# Designing a Nanobody Against Peptidylprolyl Isomerase

Our target is peptidylprolyl isomerase, possibly a single domain of it: IGFEEDTIAKNRTGTQPTATSNVTVAYKGYFTNGTTFDQSDSAGISFGLNQVIKGWTEGIPHFKTGGSGILLVPSHLGYGNNAMGPIPGGSALIFDVKLISVN

The starting nanobody, numbered sequentially along the chain shown: QVQLVEYGGGSVQAGGYLRLSCVASGSISSLSYMGWYRQAPGKERELVASITSYGTTNYADSVKGRFTISRDNAKNTVYLQMNSLKPEDTAVYYCAAGPLIYVPEEYWGQGTQVTVSS

Every structure and every binding outcome here is a model's prediction, so experiments might tell a different story.

## Serine 32 to tyrosine, with tyrosine 54 to glycine

This candidate is predicted to bind more weakly than the starting design, which remains the incumbent. Both substitutions are in the binder's recognition loops, position 32 in CDR1 and position 54 in CDR2. In the incumbent, Ser32 hydrogen-bonds to the target's Asp38, while Tyr54 lies against the target's Gln39, Ser40, Asp41 and Ile45. In the candidate, neither new residue settles into a position the model trusts, so its contacts can't be read. Glycine has no side chain to replace the tyrosine ring, which probably costs something, but the pair was changed together and the blame can't be divided.

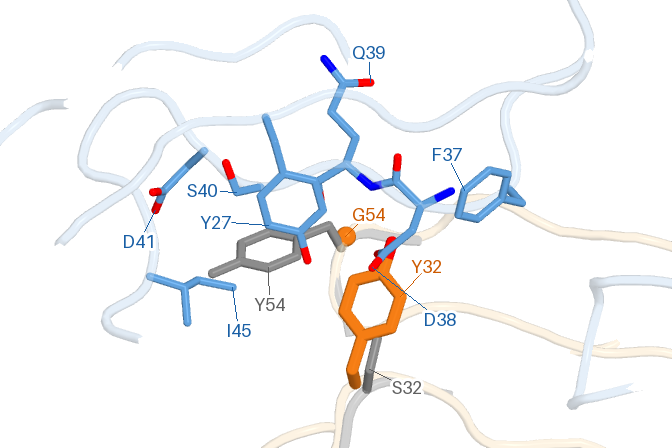
Serine 32 to tyrosine and tyrosine 54 to glycine, laid onto the earlier design's pose, with the old side chains in gray, the new ones in orange and target residues including Asp38, Gln39 and Ile45 in blue. Each close-up shows one of several predicted models, with close polar atoms joined by dashes; a bond that most other predictions lack is treated as absent in the text.

## Serine 30 to arginine

Predicted binding is improved, and this candidate becomes the incumbent. Position 30 is also in CDR1. The serine there has no steady contact with the target. The arginine that replaces it hydrogen-bonds to the target's Gln51. A plausible reason for the gain is reach: a long, polar side chain can find a polar partner that a short one can't.

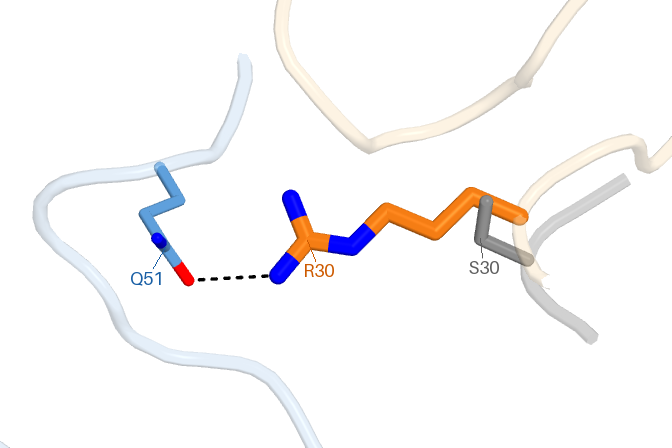
Serine 30 to arginine, shown with the target's Gln51.

## Tyrosine 33 to histidine, with tyrosine 54 to asparagine

Here the predicted loss is large, and the incumbent stays. In that design, Tyr33 in CDR1 rests on the target's Met84, Gly85 and Pro86, and its side chain hydrogen-bonds to the backbone of Gly85. Tyr54 in CDR2 covers Ser40, Asp41 and Ile45. Once again the model places neither replacement with confidence. Both substitutions swap a large aromatic ring for something smaller and more polar, so lost contact surface is a reasonable inference. Which of the two matters more is something this candidate can't tell us.

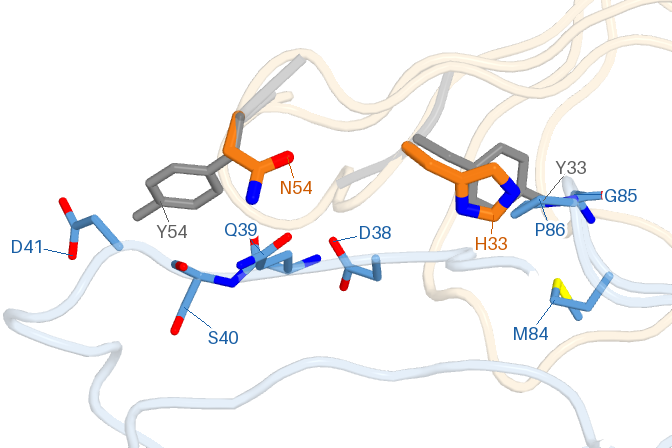
Tyrosine 33 to histidine and tyrosine 54 to asparagine, laid onto the earlier design's pose, with target residues including Asp41, Met84, Gly85 and Pro86.

## Isoleucine 101 to aspartate

This one is a far poorer predicted binder, and the incumbent is kept. Ile101, in CDR3, sits in a greasy pocket of the target formed by Tyr27, Phe47, Val52, Trp56 and Phe95. Its backbone also hydrogen-bonds to the backbone of Ile53 and to Tyr79. With aspartate, the model no longer gives a trustworthy position for the residue. The likely reason is charge: burying a negative side chain among hydrophobic and aromatic neighbors is costly.

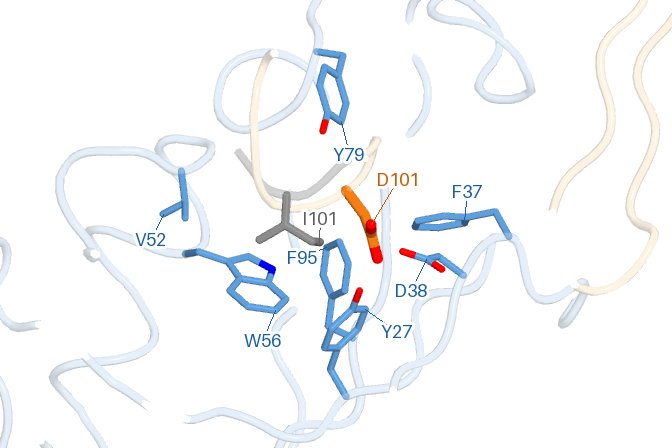
Isoleucine 101 to aspartate, with target residues including Tyr27, Val52, Trp56 and Phe95.

## Tyrosine 54 to threonine

Predicted binding is essentially unchanged, and the substitution is not carried forward. Back in CDR2, the tyrosine's packing against the target's Ser40, Asp41 and Ile45 disappears. In exchange, the threonine side chain hydrogen-bonds to the backbone of Gln39. One reading is that the new polar contact roughly pays for the lost surface. It also suggests that an aromatic ring isn't essential at position 54.

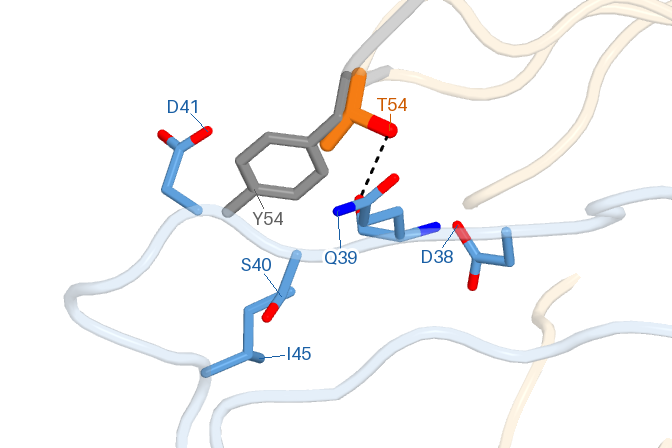
Tyrosine 54 to threonine, with target residues including Gln39, Ser40, Asp41 and Ile45.

## Tyrosine 33 to tryptophan, with valine 103 to glutamate

This candidate is predicted to bind more tightly, and it takes over as the incumbent. In CDR1, Trp33 still covers the target's Met84, Gly85 and Pro86, although the tyrosine's hydrogen bond to the Gly85 backbone is gone. In CDR3, Glu103 keeps the backbone-to-backbone hydrogen bond with Gln51 but gives up the valine's packing on Gln51 and Val52. Elsewhere, Leu100 picks up Ile87 and Asn58 loses Pro86. Tryptophan's larger aromatic surface may help at position 33, but the two substitutions arrive together, so neither can claim the improvement.

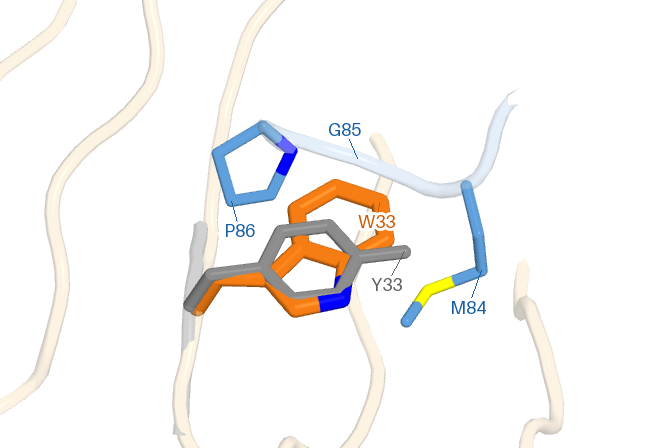
Tyrosine 33 to tryptophan, with the target's Met84, Gly85 and Pro86.

## Leucine 100 to phenylalanine

No real change is predicted, so the incumbent stands. Leu100, in CDR3, touches the target's Asp38, Pro86 and Ile87. Phenylalanine keeps all three and adds Phe37 and Met84, and the backbone of Tyr102 gains a hydrogen bond to Tyr79. Meanwhile, in CDR2, Tyr54 lets go of Ile45, and Thr56 lets go of Thr36 and Phe37. The bigger ring finds more neighbors, but the losses nearby may cancel the benefit.

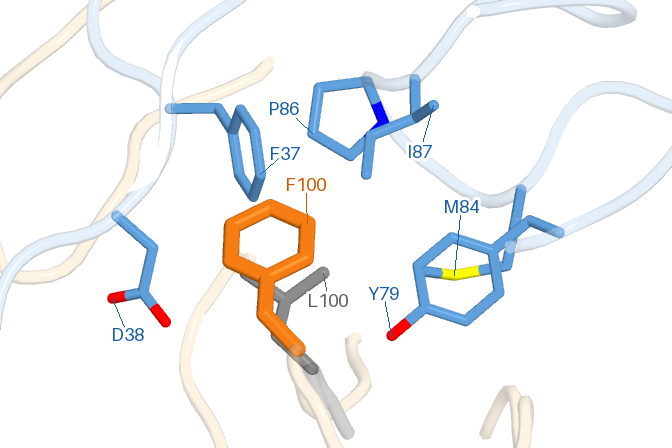
Leucine 100 to phenylalanine, with target residues including Phe37, Asp38, Met84 and Ile87.

## Isoleucine 101 to leucine

Predicted binding is reduced, and the incumbent keeps its place. This is the greasy pocket again, and leucine has the same number of carbons as isoleucine. It still touches Tyr27, Phe47, Trp56 and Phe95, and both backbone hydrogen bonds survive. What goes is the packing on Val52, along with a hydrogen bond from the side chain of Glu106 to the Gly85 backbone. Since greasiness hardly changes, the likely issue is shape, with leucine branching one carbon further out.

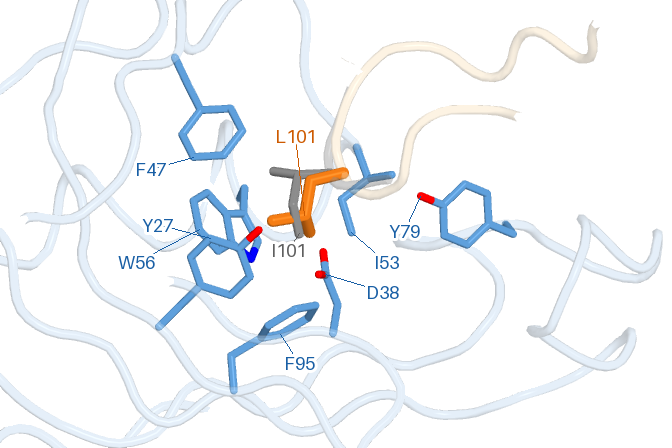
Isoleucine 101 to leucine, with target residues including Tyr27, Phe47, Ile53, Trp56 and Phe95.

## Arginine 30 to lysine, with proline 104 to asparagine

This is a poorer predicted binder, and the incumbent remains. In CDR1, Lys30 has no steady contact, whereas Arg30 hydrogen-bonds to the target's Gln51. In CDR3, Asn104 loses the packing that Pro104 has on Tyr79. Thr56 also drops its contact with Phe37. Asparagine is more polar than proline and may suit the tyrosine ring less well, but with both positions changed at once, the cost can't be assigned to either.

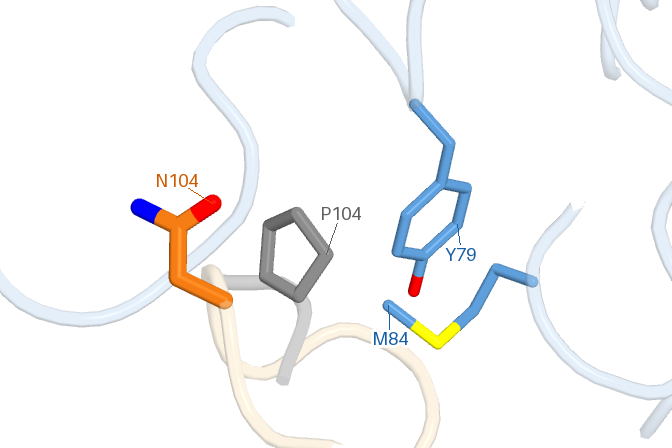
Proline 104 to asparagine, with the target's Tyr79 and Met84.

## Serine 32 to asparagine, with isoleucine 101 to leucine

The prediction is weaker binding, and the incumbent holds. Ser32 makes only marginal contact with the target's Asp38 in this design, and Asn32 does little more, grazing Tyr27 and Asp38. Leu101 again loses Val52 while keeping its other pocket neighbors and its backbone hydrogen bonds. Leu100 also loses Ile87, and Glu106 loses its bond to the Gly85 backbone. Leucine 101 alone already lowers predicted binding, so it may well account for the loss here, with asparagine offering no visible rescue.

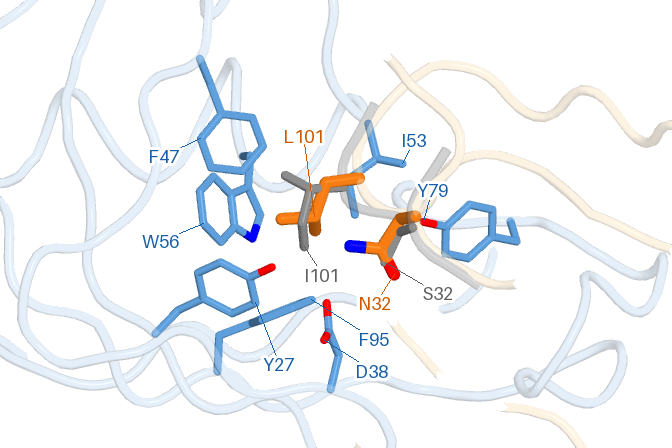
Isoleucine 101 to leucine and serine 32 to asparagine, with target residues including Tyr27, Asp38, Phe47 and Trp56.

## Tryptophan 33 to phenylalanine, with glutamate 106 to methionine

Predicted binding is reduced, so nothing is carried forward. Phe33 touches the same three target residues as Trp33: Met84, Gly85 and Pro86. Met106, in CDR3, still packs on Met84 but loses the glutamate side chain's hydrogen bond to the Gly85 backbone. Ser32 gains a hydrogen bond to Asp38, and Tyr54 loses Ile45. Phenylalanine is smaller than tryptophan, which could weaken the packing, but this candidate alone doesn't separate that from the change at 106.

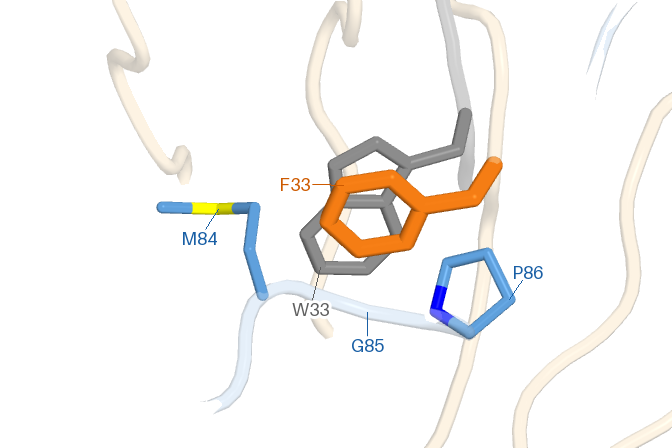
Tryptophan 33 to phenylalanine, with the target's Met84, Gly85 and Pro86.

## Glutamate 106 to methionine

Taken by itself, this substitution leaves predicted binding about level, and the incumbent stays. Methionine keeps the contact with the target's Met84 and loses the side-chain hydrogen bond to the Gly85 backbone. Tyr54 also loses Asp41 and Ile45. That hydrogen bond therefore seems to be worth little overall. It also sharpens the previous result: with methionine 106 roughly neutral, the earlier loss points toward phenylalanine 33.

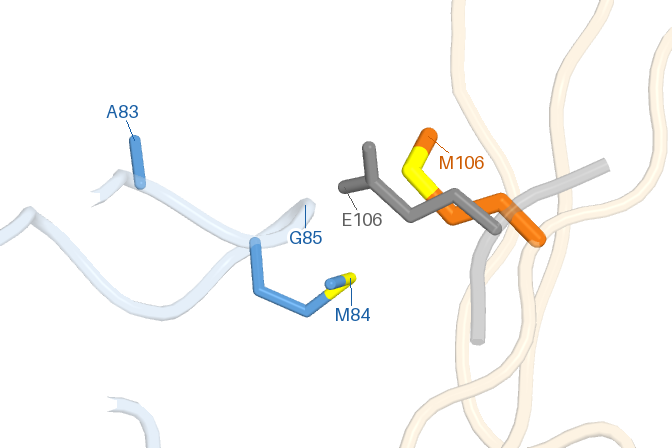
Glutamate 106 to methionine, with the target's Ala83, Met84 and Gly85.

## Isoleucine 101 to valine

Predicted binding is about the same, and the incumbent is retained. Valine keeps Tyr27, Phe47, Val52 and Trp56 and both backbone hydrogen bonds, losing only Phe95 within the pocket. In CDR2, Tyr54 loses Ile45 and Thr56 loses Thr36. Valine is smaller than isoleucine but branches at the same carbon, which may be why the pocket accepts it more readily than leucine.

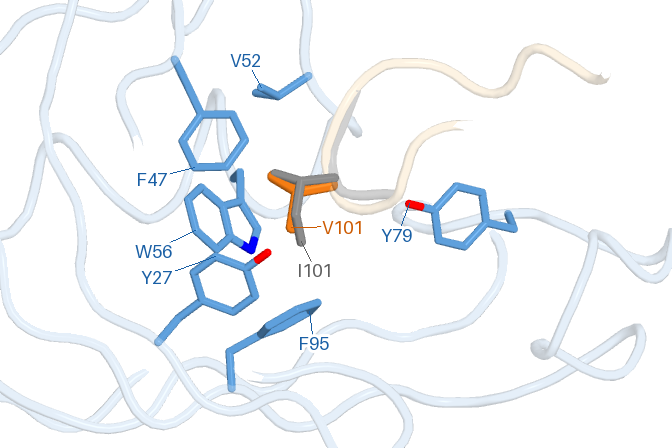
Isoleucine 101 to valine, with target residues including Tyr27, Phe47, Val52, Trp56 and Phe95.

## Isoleucine 101 to arginine, with glutamate 106 to methionine

This candidate is predicted to bind far more weakly, and the incumbent stays. Arg101 is not short of contacts: it forms a salt bridge with the target's Asp38, hydrogen-bonds to Tyr27, and keeps its backbone bonds to Ile53 and Tyr79. But it gives up Phe47, Val52, Trp56 and Phe95. Methionine 106 is roughly neutral alone, so suspicion falls on the arginine. Apparently one good charge pair doesn't make up for an emptied greasy pocket.

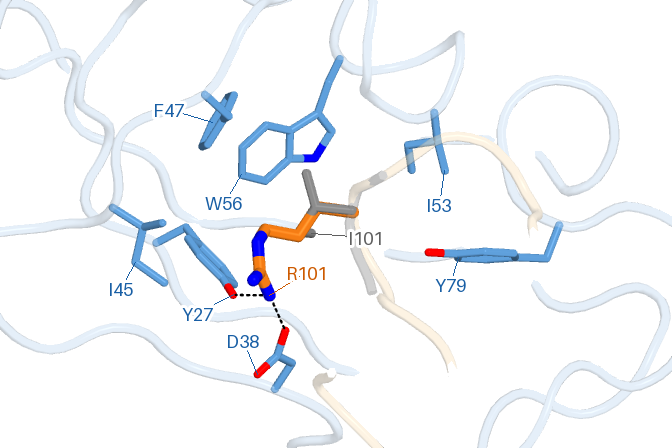
Isoleucine 101 to arginine, with target residues including Tyr27, Asp38, Phe47 and Trp56.

## Serine 32 to lysine

Predicted binding is improved, and we have a new incumbent. In CDR1, Ser32 only grazes the target's Asp38, while Lys32 forms a salt bridge with it. Opposite charges are the natural explanation. The neighborhood shifts as well: Thr52 gains a side-chain hydrogen bond to the Phe37 backbone and packing on Pro86, and Tyr54 trades Ser40 and Asp41 for Thr36. Arg30 loses its hydrogen bond to Gln51, yet the overall prediction still improves.

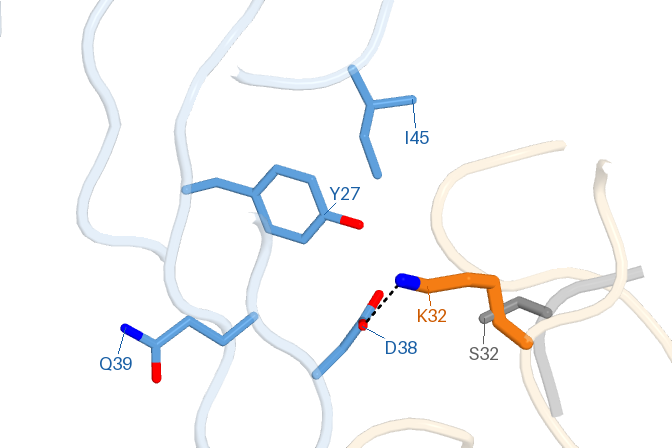
Serine 32 to lysine, with the target's Tyr27, Asp38, Gln39 and Ile45.

## Tyrosine 54 to leucine, with glutamate 106 to methionine

This is a better predicted binder, and it becomes the incumbent. Leu54 rests on the target's Asp38, where the tyrosine touches Thr36 and Gln39. At position 106, a marginal contact with Met84 remains. Lys32 now also packs on Asp38, and the framework residue Leu47 reaches Ala83 and Gly85. Against that, Thr52 loses its bond to the Phe37 backbone, and Tyr102 loses contacts with Gln51 and Tyr79. Methionine was neutral alone in an earlier background, which hints at leucine 54 or at the combination, but the contacts don't clearly explain the gain.

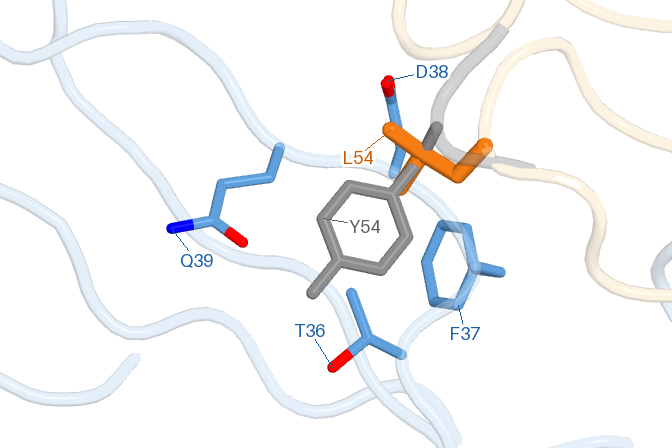
Tyrosine 54 to leucine, with the target's Thr36, Phe37, Asp38 and Gln39.

## The final design

The last incumbent is the overall best, and it is predicted to bind far more tightly than the starting nanobody. It carries arginine 30, lysine 32, tryptophan 33, leucine 54, glutamate 103 and methionine 106: QVQLVEYGGGSVQAGGYLRLSCVASGSISRLKWMGWYRQAPGKERELVASITSLGTTNYADSVKGRFTISRDNAKNTVYLQMNSLKPEDTAVYYCAAGPLIYEPEMYWGQGTQVTVSS

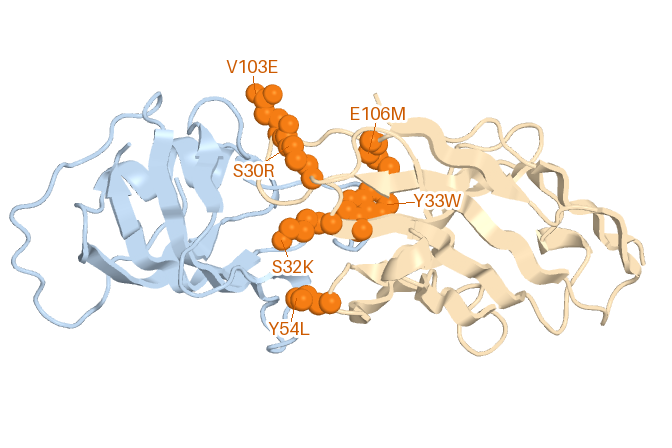
The whole final complex, with the target in pale blue, the binder in pale orange and the side chains that differ from the start as orange spheres.

## What this target wants from a binder

The predictions favor, above all, a compact greasy side chain at binder position 101, filling the target pocket of Tyr27, Phe47, Val52, Trp56 and Phe95. Isoleucine and valine do about equally well, leucine is worse, and the charged residues tried are far worse.

At position 33, they favor a broad aromatic side chain over Met84, Gly85 and Pro86. Tryptophan looks best, though it arrived alongside glutamate 103, and the evidence against phenylalanine and histidine comes from paired substitutions.

At position 32, a positive charge facing Asp38 is favored, with lysine the clearest single improvement there. Arginine 30 helps when introduced, but its bond to Gln51 later disappears, so its lasting role is uncertain.

Position 54 is more forgiving. Threonine matches tyrosine, and leucine appears in the best design, while glycine and asparagine appear only in weaker pairs. Position 100 accepts leucine or phenylalanine, and position 106 tolerates methionine. Proline 104 is probably best left alone, though it was only tested together with a change at 30.

The thing to avoid is placing charge in the greasy pocket, even when a partner such as Asp38 is within reach. The predictions favor putting that charge at the pocket's edge, from position 32, and keeping position 101 greasy.